User: The target is the phage head-tail adapter protein from an unclassified Sphingobium.

Target sequence: MSFEPDELDAIHAEFAEPITYTGAGLTAEPITAIPSETDAGAFLGPGKTAKRMTFEIRIVDLPGRPRKGDRIVHETGNWTVIEPDRHRSIDAWILTVEESAP

Starting antibody Fv, with the heavy chain (HC) and light chain (LC) each numbered sequentially: VH: QVQLVQSGAEVKKPGASVKVSCKASGYISSSRSMNWVRQAPGQGLEWMGWIIPINGAANYAQKVQGRVTMTADTSTSTAYMDLRSLRSDDTAVYYCARREYIREGGGYQLKEVWGQGTTVTVSS VL: DIVMTQTPLSLSVTPGQPASISCKSSQSSVDPLLQKARYWYLQKPGQPPQLLIYELSNRVSGVPDRFSGSGSGTDFTLKISRVEAEDVGIYYCMQVIQPPYTFGQGTKVEIK

The predicted pose of the binder on its target:
């Protein structure tokens, strides 16, 4: 299913939350992203708990290509990008993240 | 190429409110922040907060928390900073600023655009 | 809050001579990406601030190559290899490591 550009903007405006992004040309830049949380931490057992999140960021909102190691600060915590995936149907990056080491 | 044009100077009494506007030409992304910075006469720069226009998310400096509201109208590419319960130490030039990122070759170039400033004078 | 301390606060330079401005932050970050979250601005008389150097050492497009930035840990430095008349104004360092974003006190640069 393809979205029209104004539909994608409306979805982003409704669901996106503020984050701070570092990488892809940004330095601690406040932007918006749609978070999606997985339950992987709850099912990994004791001592193996790591939150799994994805952040959807519109391609136009990043000056450069996101990479492993980029940083995201969100109200849920500090996150490090482990896998960026480009999704052309929604004109966005889906960034799989893990909790950042302190 | 992007320009930020701010509203004109204001003279206010203590206790009043002021709303400064900042209109962008050539606005490319409503998902990156617009910052507000002020400068009291003869003093340095003080960050007041940012707003992300697409959904109105904002972050305010603690010193002005509770007295400031930042808003934006994406249809007019205009950001607003509303400061209430004015005091004489709010006398300052108020600036809006945003970052532009221009891709060149394998890299990018950062250009930061500032409005011309809006002088707000609070006198008793 | 992160405090940014500039030295010197005032600098009078003979045209064509070098100048150096130091800035110390009260905190740094162990995150290599945030170590670079320090910036230099010039505010010329009667103008808004303009960004000169971002991420410690990158010049904004159009900034002359006589300007250079460097730093590590809590210390970073702006150097002007040969000061020209157009370089007069107040220089500010800034951190965006964490909110509230903060500036140094400013260094006024004048020509002798």
């Amino acid at each position: 299913m393809s979205f029209e550009p104004d539909e994608l903007d409306a979805i982003h405006a409704e669901f996106a939350e503020p984050i701070t992004y570092t990488g892809a040309g940004l330095t601690a830049e406040p932007i918006t992203a749609i978070p999606s949380e997985t339950d992987a931490g709850a099912f990994l057992g004791p001592g193996k708990t790591a939150k799994r999140m994805t952040f959807e960021i519109r391609i136009v909102d990043l000056p450069g290509r996101p990479r492993k190691g980029d940083r995201i600060v969100h109200e849920t915590g500090n996150w490090t990008v482990i896998e960026p995936d480009r999704h052309r149907s929604i004109d966005a990056w889906i960034l799989t993240v893990e909790e950042s080491a302190p | 190429q992007v320009q930020l044009v701010q509203s004109g100077a204001e003279v206010k009494k203590p206790g009043a409110s002021v709303k400064v506007s900042c209109k962008a030409s050539g606005y490319i992304s409503s998902s990156r922040s617009m910052n507000w910075v002020r400068q009291a006469p003869g003093q340095g720069l003080e960050w007041m907060g940012w707003i992300i226009p697409i959904n109105g998310a904002a972050n305010y400096a603690q010193k002005v928390q509770g007295r400031v509201t930042m808003t934006a109208d994406t249809s007019t590419s205009t950001a607003y900073m509303d400061l209430r319960s004015l005091r004489s130490d709010d006398t300052a030039v108020y600036y809006c600023a945003r970052r532009e990122y221009i891709r060149e070759g394998g890299g990018y170039q950062l250009k930061e655009v500032w409005g011309q400033g809006t002088t707000v004078t609070v006198s008793s | 809050d992160i405090v940014m301390t500039q030295t010197p606060l005032s600098l009078s330079v003979t045209p064509g001579q070098p100048a150096s401005i130091s800035c110390k932050s009260s905190q740094s970050s162990v995150d290599p990406l945030l170590q670079k979250a320090r910036y230099w601005y010039l505010q010329k008389p009667g103008q808004p601030p303009q960004l000169l150097i971002y991420e410690l050492s990158n010049r904004v497009s159009g900034v002359p190559d006589r300007f250079s930035g460097s730093g590590s840990g809590t210390d970073f430095t702006l150097k002007i290899s040969r000061v020209e008349a157009e370089d007069v104004g107040i220089y500010y360092c800034m951190q965006v490591i964490q909110p509230p974003y903060t500036f140094g006190q400013g260094t006024k640069v004048e020509i002798k």

All structures and effects on binding here are computed predictions, not measurements.

The first round is LC L34I in CDR-L1, where the leucine only grazes target T22 and A28. Determine whether predicted binding rises.

Expert: No, it stays about flat. The isoleucine rests against target T22, but exchanging two hydrophobic side chains of equal size apparently changes little. The starting design remains the baseline, the best design so far.

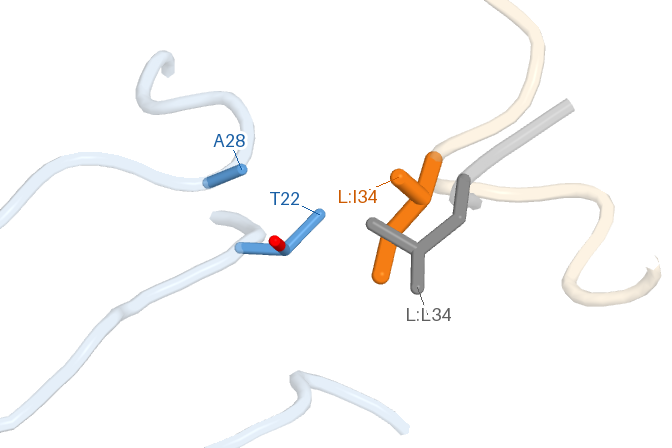
LC L34I beside target T22 and A28, with the old side chain gray, the new one orange and the target's residues blue. Only one of the repeated predictions is pictured each time, with dashes for its possible hydrogen bonds; only those that persist from model to model count as bonds in the text.

User: HC A57 in CDR-H2 lies against target P18, and HC R103 in CDR-H3 hydrogen-bonds to the backbone of target P63. Is predicted binding better after HC A57D+R103D, or not?

Expert: Not better. It's worse, so both substitutions are dropped. HC D57 still meets target P18, and HC Y108 gains a bond to the target G25 backbone, but HC D103 has no lasting contact. The cost could come from losing the arginine's bond or from placing a charge against a nonpolar proline ring.

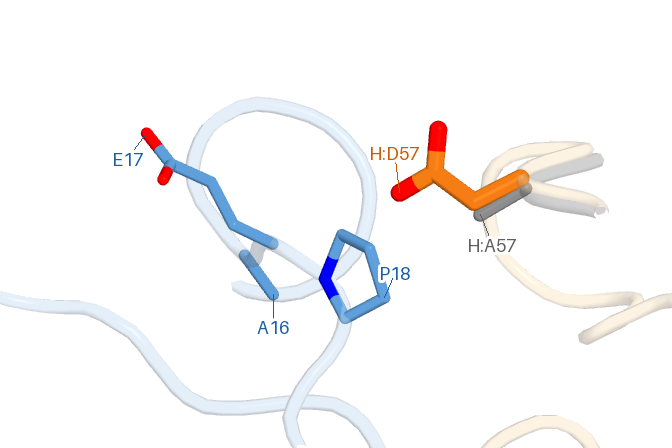
HC A57D with target A16, E17 and P18.

User: LC Y39 in CDR-L1 just brushes target T27. How is modelled binding affected by LC Y39L?

Expert: It isn't, really, and the baseline stands. The leucine makes no consistent contact, while HC R103 picks up a hydrogen bond to the target L62 backbone. The tyrosine's light touch probably contributes little.

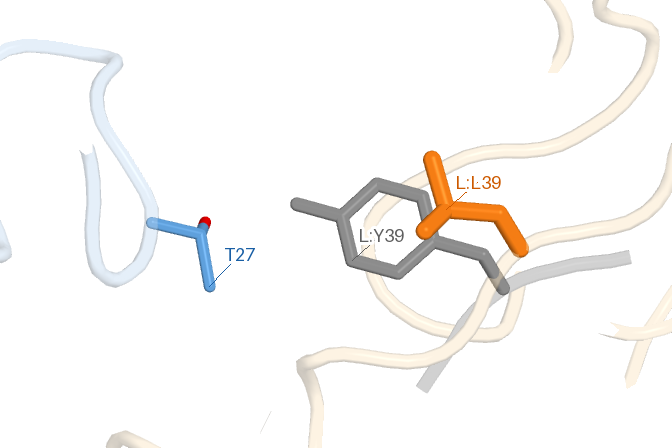
LC Y39L with target T27.

User: HC S31 in CDR-H1 pairs backbone to backbone with target T32, also hydrogen-bonds to target T32, R58 and D61, and leans on that aspartate. HC Y101 in CDR-H3 lies against target L26 and P63 and hydrogen-bonds to target E29. Is HC S31G+Y101V predicted to be a poorer binder than the baseline?

Expert: No, it is predicted to be a better binder, and it becomes the baseline. HC G31 bonds to target T32 and D61 through its backbone, and HC V101 sits against target G25, L26 and P63. HC S30 and I54 now reach target R58, and HC N55 meets target A13. Smaller side chains may let the loops settle more closely, though neither substitution can be credited alone.

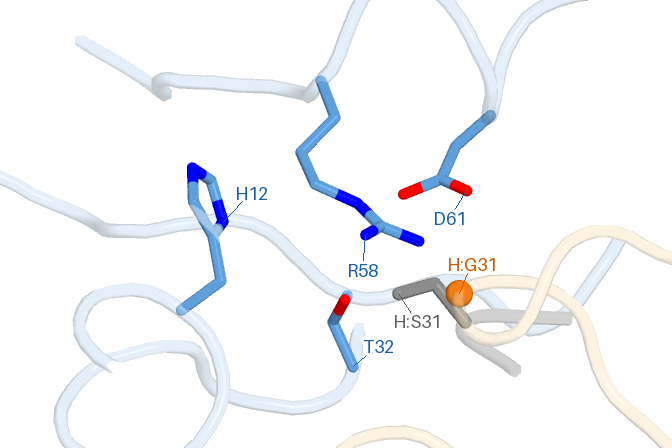
HC S31G with target H12, T32, R58 and D61.

User: HC W50 in CDR-H2 rests on target P18 and P30. Does HC W50H improve complementarity at the modelled interface?

Expert: No, predicted binding worsens greatly, so the tryptophan stays. The variant cannot be placed reliably on the target, leaving no new contacts to interpret. A smaller, more polar histidine probably cannot cover the two strand prolines as the broad indole does.

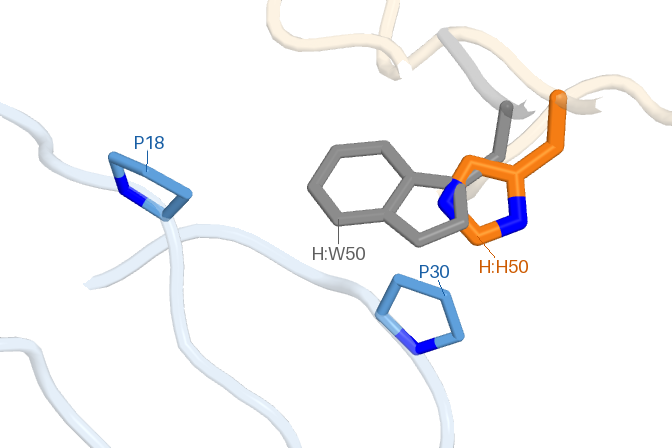
HC W50H with target P18 and P30.

User: HC S29 in CDR-H1 hydrogen-bonds to target D61. Determine whether predicted binding rises after HC S29N.

Expert: Yes, it rises, and the substitution is carried forward. HC N29 bonds to target R58, D61 and the V60 backbone. Its amide reaches farther than a hydroxyl and offers separate donor and acceptor groups, which likely suits this patch of mixed charge. That seems to outweigh the lost bonds from HC S30 to target R58 and from HC G31 to target T32 and D61.

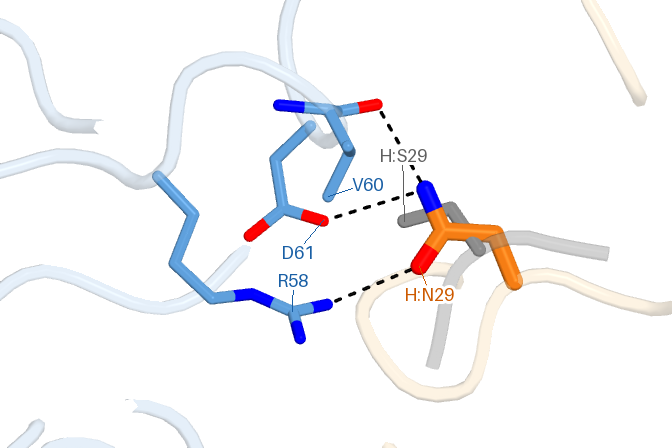
HC S29N with target R58, V60 and D61.

User: HC N29 now holds target R58, V60 and D61, while HC V101 touches target L26 and P63. Is predicted binding better after HC N29S+V101F, or not?

Expert: It's worse, so the baseline is kept. HC S29 bonds only to target D61, although the HC S30 and G31 bonds return. HC F101 meets the same residues as the valine. Undoing the favorable asparagine is a plausible cause, but the larger ring may also contribute.

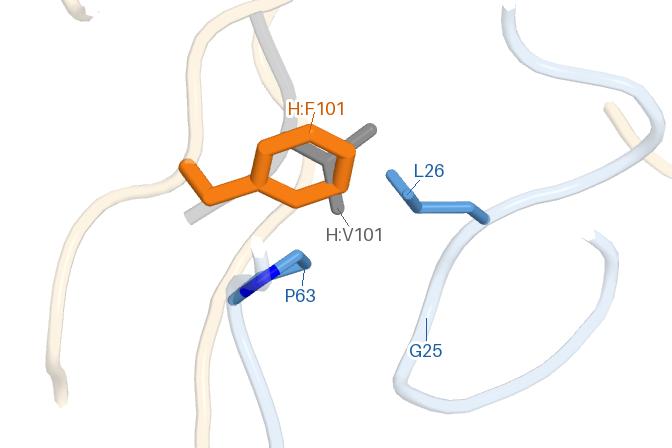
HC V101F with target G25, L26 and P63.

User: The methyl group of HC A57 sits on target P18. How is modelled binding affected by HC A57G?

Expert: Negatively, and by a large margin, so the alanine stays. No dependable bound arrangement emerges. Glycine removes the methyl and frees the backbone, so it may both uncover the proline and loosen CDR-H2.

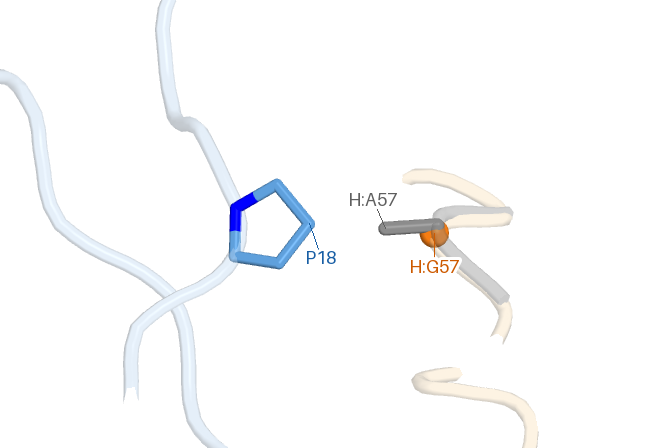
HC A57G with target P18.

User: HC R32 in CDR-H1 hydrogen-bonds to the backbone of target D61. Is HC R32F expected to be a poorer binder than the baseline?

Expert: Yes, a far poorer one in the prediction, and it is discarded. The ring contacts target L26, E29, I31 and D61, but HC N29 loses its side-chain bonds. New backbone bonds from HC N29 and G31 apparently do not compensate. A nonpolar ring between acidic residues likely fits less well than a positive hydrogen-bond donor.

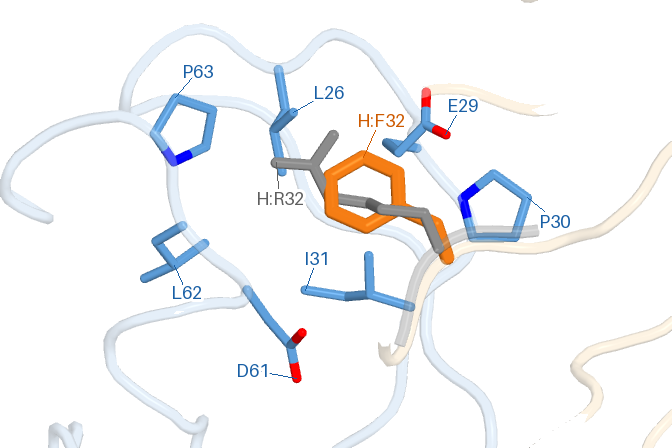
HC R32F with target L26, E29, I31, D61 and their neighbors.

User: HC L110 in CDR-H3 has no persistent contact with the target. Does HC L110H improve complementarity at the modelled interface?

Expert: Yes, predicted binding improves, and this becomes the baseline. The histidine hydrogen-bonds to the backbone of target G25, and LC K36 comes to rest on target T27. The gain probably comes from giving that loop's backbone a polar partner, which leucine's side chain cannot be.

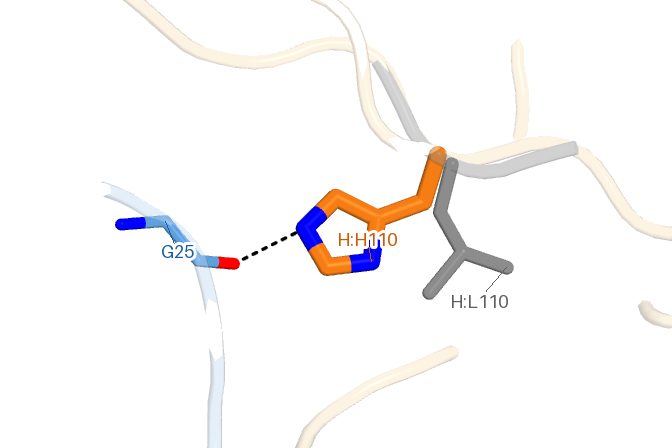
HC L110H with target G25.

User: HC I52 in CDR-H2 lies along the target strand at P30, I31 and T32. Determine whether predicted binding rises after HC I52S.

Expert: No, it falls sharply, and the isoleucine is retained. The serine only skims target T32, and HC N29 loses its bonds, although HC G31, S33 and N55 form new ones. Removing the branched hydrocarbon likely leaves a gap over the strand that those bonds cannot make up for.

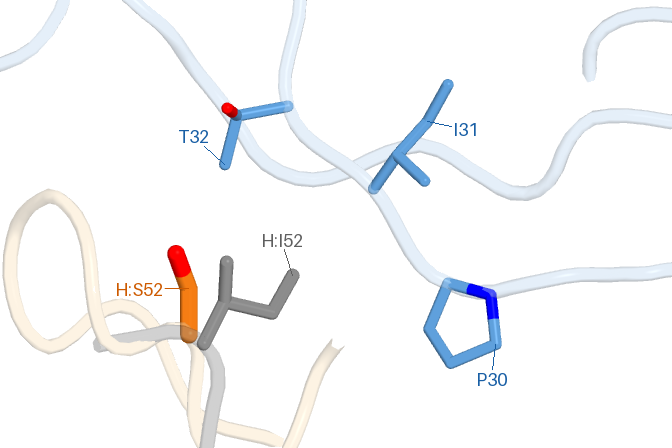
HC I52S with target P30, I31 and T32.

User: LC V96 in CDR-L3 makes glancing contact with target A28. Is predicted binding better after LC V96L, or not?

Expert: Not better; it is essentially unchanged, so the valine stays. The leucine only grazes target T27 and A28. HC R99 gains bonds to the backbone of both, while LC K36 leaves target T27. The added bulk seems too loosely engaged to matter.

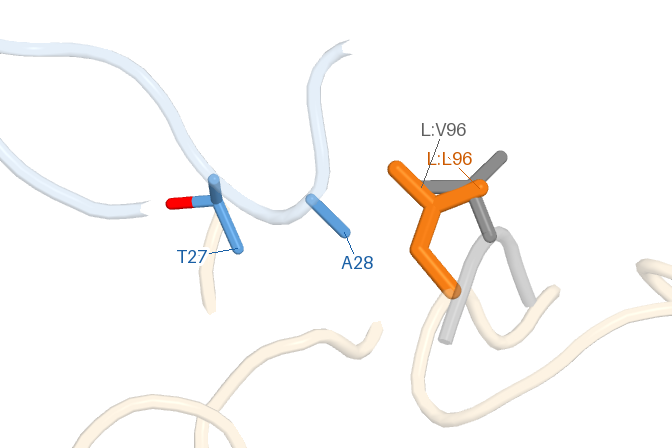
LC V96L with target T27 and A28.

User: HC I54 in CDR-H2 rests against target H12 and R58. How is modelled binding affected by HC I54D?

Expert: Negatively, so the baseline holds. The aspartate forms a salt bridge with target R58, but it also sits near the negative target D61, and HC N29 loses its bond to that arginine. Repulsion and lost nonpolar contact probably outweigh the new ion pair.

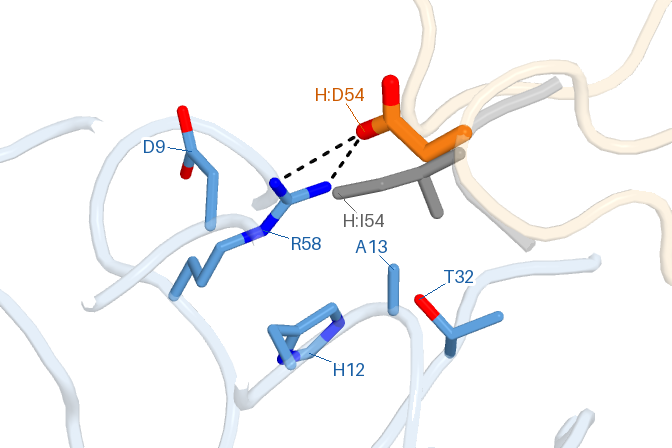
HC I54D with target D9, H12, A13, T32 and R58.

User: HC V101 nestles against target G25, L26 and P63. Is HC V101W predicted to be a poorer binder than the baseline?

Expert: Yes, it is predicted to be much poorer, and it is not kept. The tryptophan touches target L26, D61, L62 and P63, and HC H110 and LC E55 gain contacts. However, HC Y108 comes away from target A24 and G25, and HC I54 from target R58. The bulky ring likely pushes its neighbors out of place.

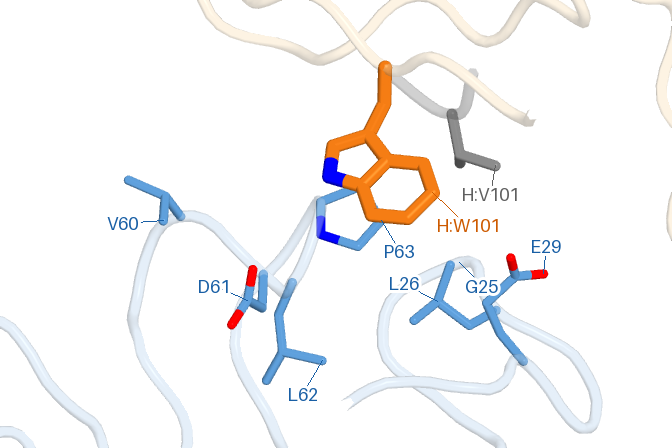
HC V101W with target G25, L26, E29 and V60 through P63.

User: LC K36 in CDR-L1 leans on target T27. Does LC K36L improve complementarity at the modelled interface?

Expert: No, predicted binding is about the same, and the lysine stays. The leucine scarcely reaches target T27, suggesting that neither this contact nor the positive charge matters much.

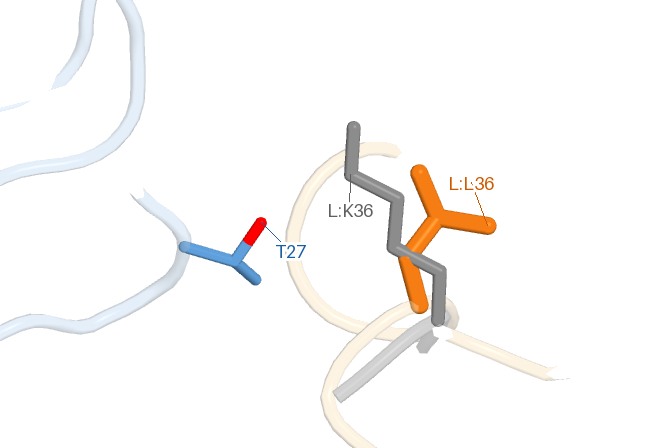
LC K36L with target T27.

User: HC N55 in CDR-H2 touches target A13 and hydrogen-bonds to the target A16 backbone, while HC V101 meets target G25, L26 and P63. Determine whether predicted binding rises after HC N55I+V101P.

Expert: No, it falls, and neither is adopted. HC I55 spreads over target A13, A16, E17, P18 and T32, but its side chain cannot hydrogen-bond. HC P101 keeps only target L26 and P63, and HC I54 leaves target R58. The missing bond, proline's constraint on CDR-H3, or both could be responsible.

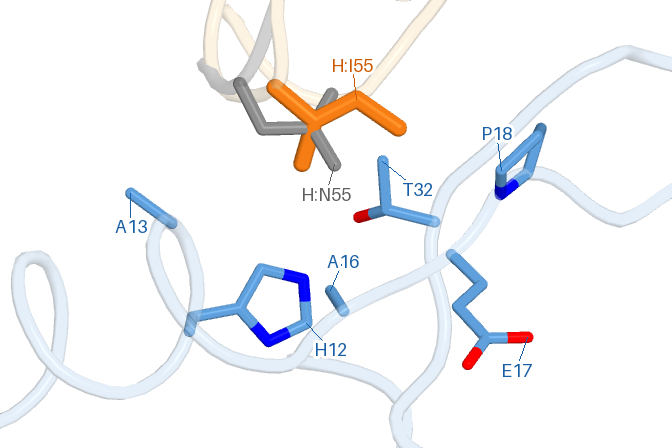
HC N55I with target H12, A13, A16, E17, P18 and T32.

User: HC I54 contacts target H12 and R58, and HC H110 bonds to the target G25 backbone. Is predicted binding better after HC I54M+H110S, or not?

Expert: Not better. It's worse, and the baseline stands. The methionine keeps the isoleucine's partners and adds target A13 and T32, while the serine has no stable contact. LC L33 and K36 also lose contacts. Giving up the histidine's bond is a likely cost, though the methionine's effect cannot be separated from it.

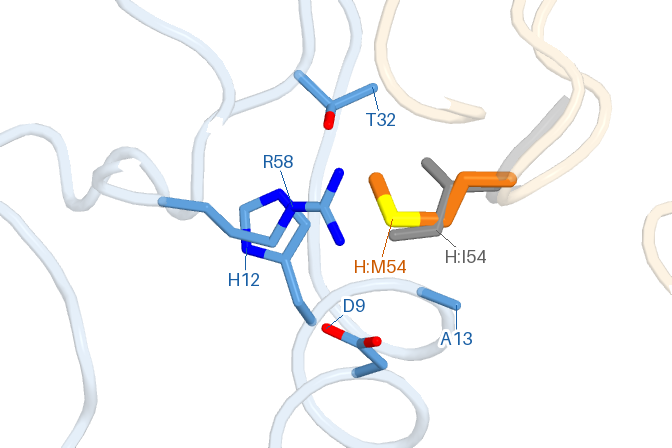
HC I54M with target D9, H12, A13, T32 and R58.

User: Which design is best overall?

Expert: It is HC S29N+S31G+Y101V+L110H with the LC unchanged. It is predicted to bind far better than the starting design, with a confidently modelled interface.

Final sequence: VH: QVQLVQSGAEVKKPGASVKVSCKASGYINSGRSMNWVRQAPGQGLEWMGWIIPINGAANYAQKVQGRVTMTADTSTSTAYMDLRSLRSDDTAVYYCARREVIREGGGYQHKEVWGQGTTVTVSS VL: DIVMTQTPLSLSVTPGQPASISCKSSQSSVDPLLQKARYWYLQKPGQPPQLLIYELSNRVSGVPDRFSGSGSGTDFTLKISRVEAEDVGIYYCMQVIQPPYTFGQGTKVEIK

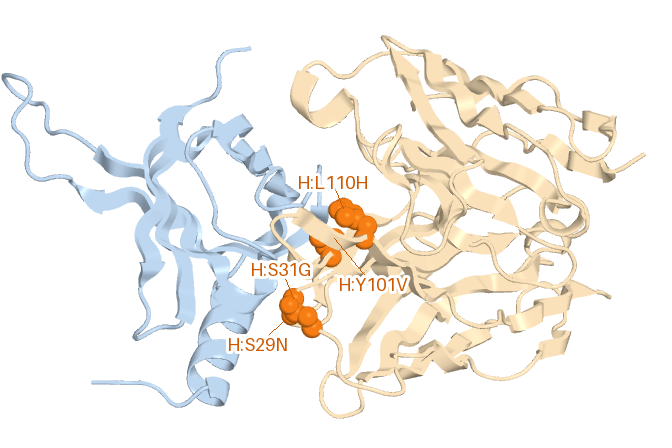
The whole final complex, with the target pale blue, the binder pale orange and the side chains that differ from the start as orange spheres.

User: What does this target want from a binder?

Expert: The predictions favor nonpolar cover over the target strands at P18 and P30 through T32. That means a broad aromatic at HC W50, a branched hydrophobe at HC I52 and a methyl at HC A57. The smaller replacement tried at each is heavily penalized.

Around that core, they favor well-placed polar groups: an amide at HC N29 for target R58, V60 and D61, a positive HC R32, which pairs with target E29 in the final model, and HC H110 for the target G25 backbone. A compact HC V101 suits target L26 and P63, though its gain comes jointly with HC G31. HC I54 is favored over aspartate, and HC N55 appears worth keeping, on weaker evidence. The substitutions tried at LC 34, 36, 39 and 96 make little difference.

The predictions argue against trimming the core, putting phenylalanine at HC 32 or tryptophan at HC 101, and placing an acid near target D61. They also disfavor gaining contacts at one position at the expense of those its neighbors already make.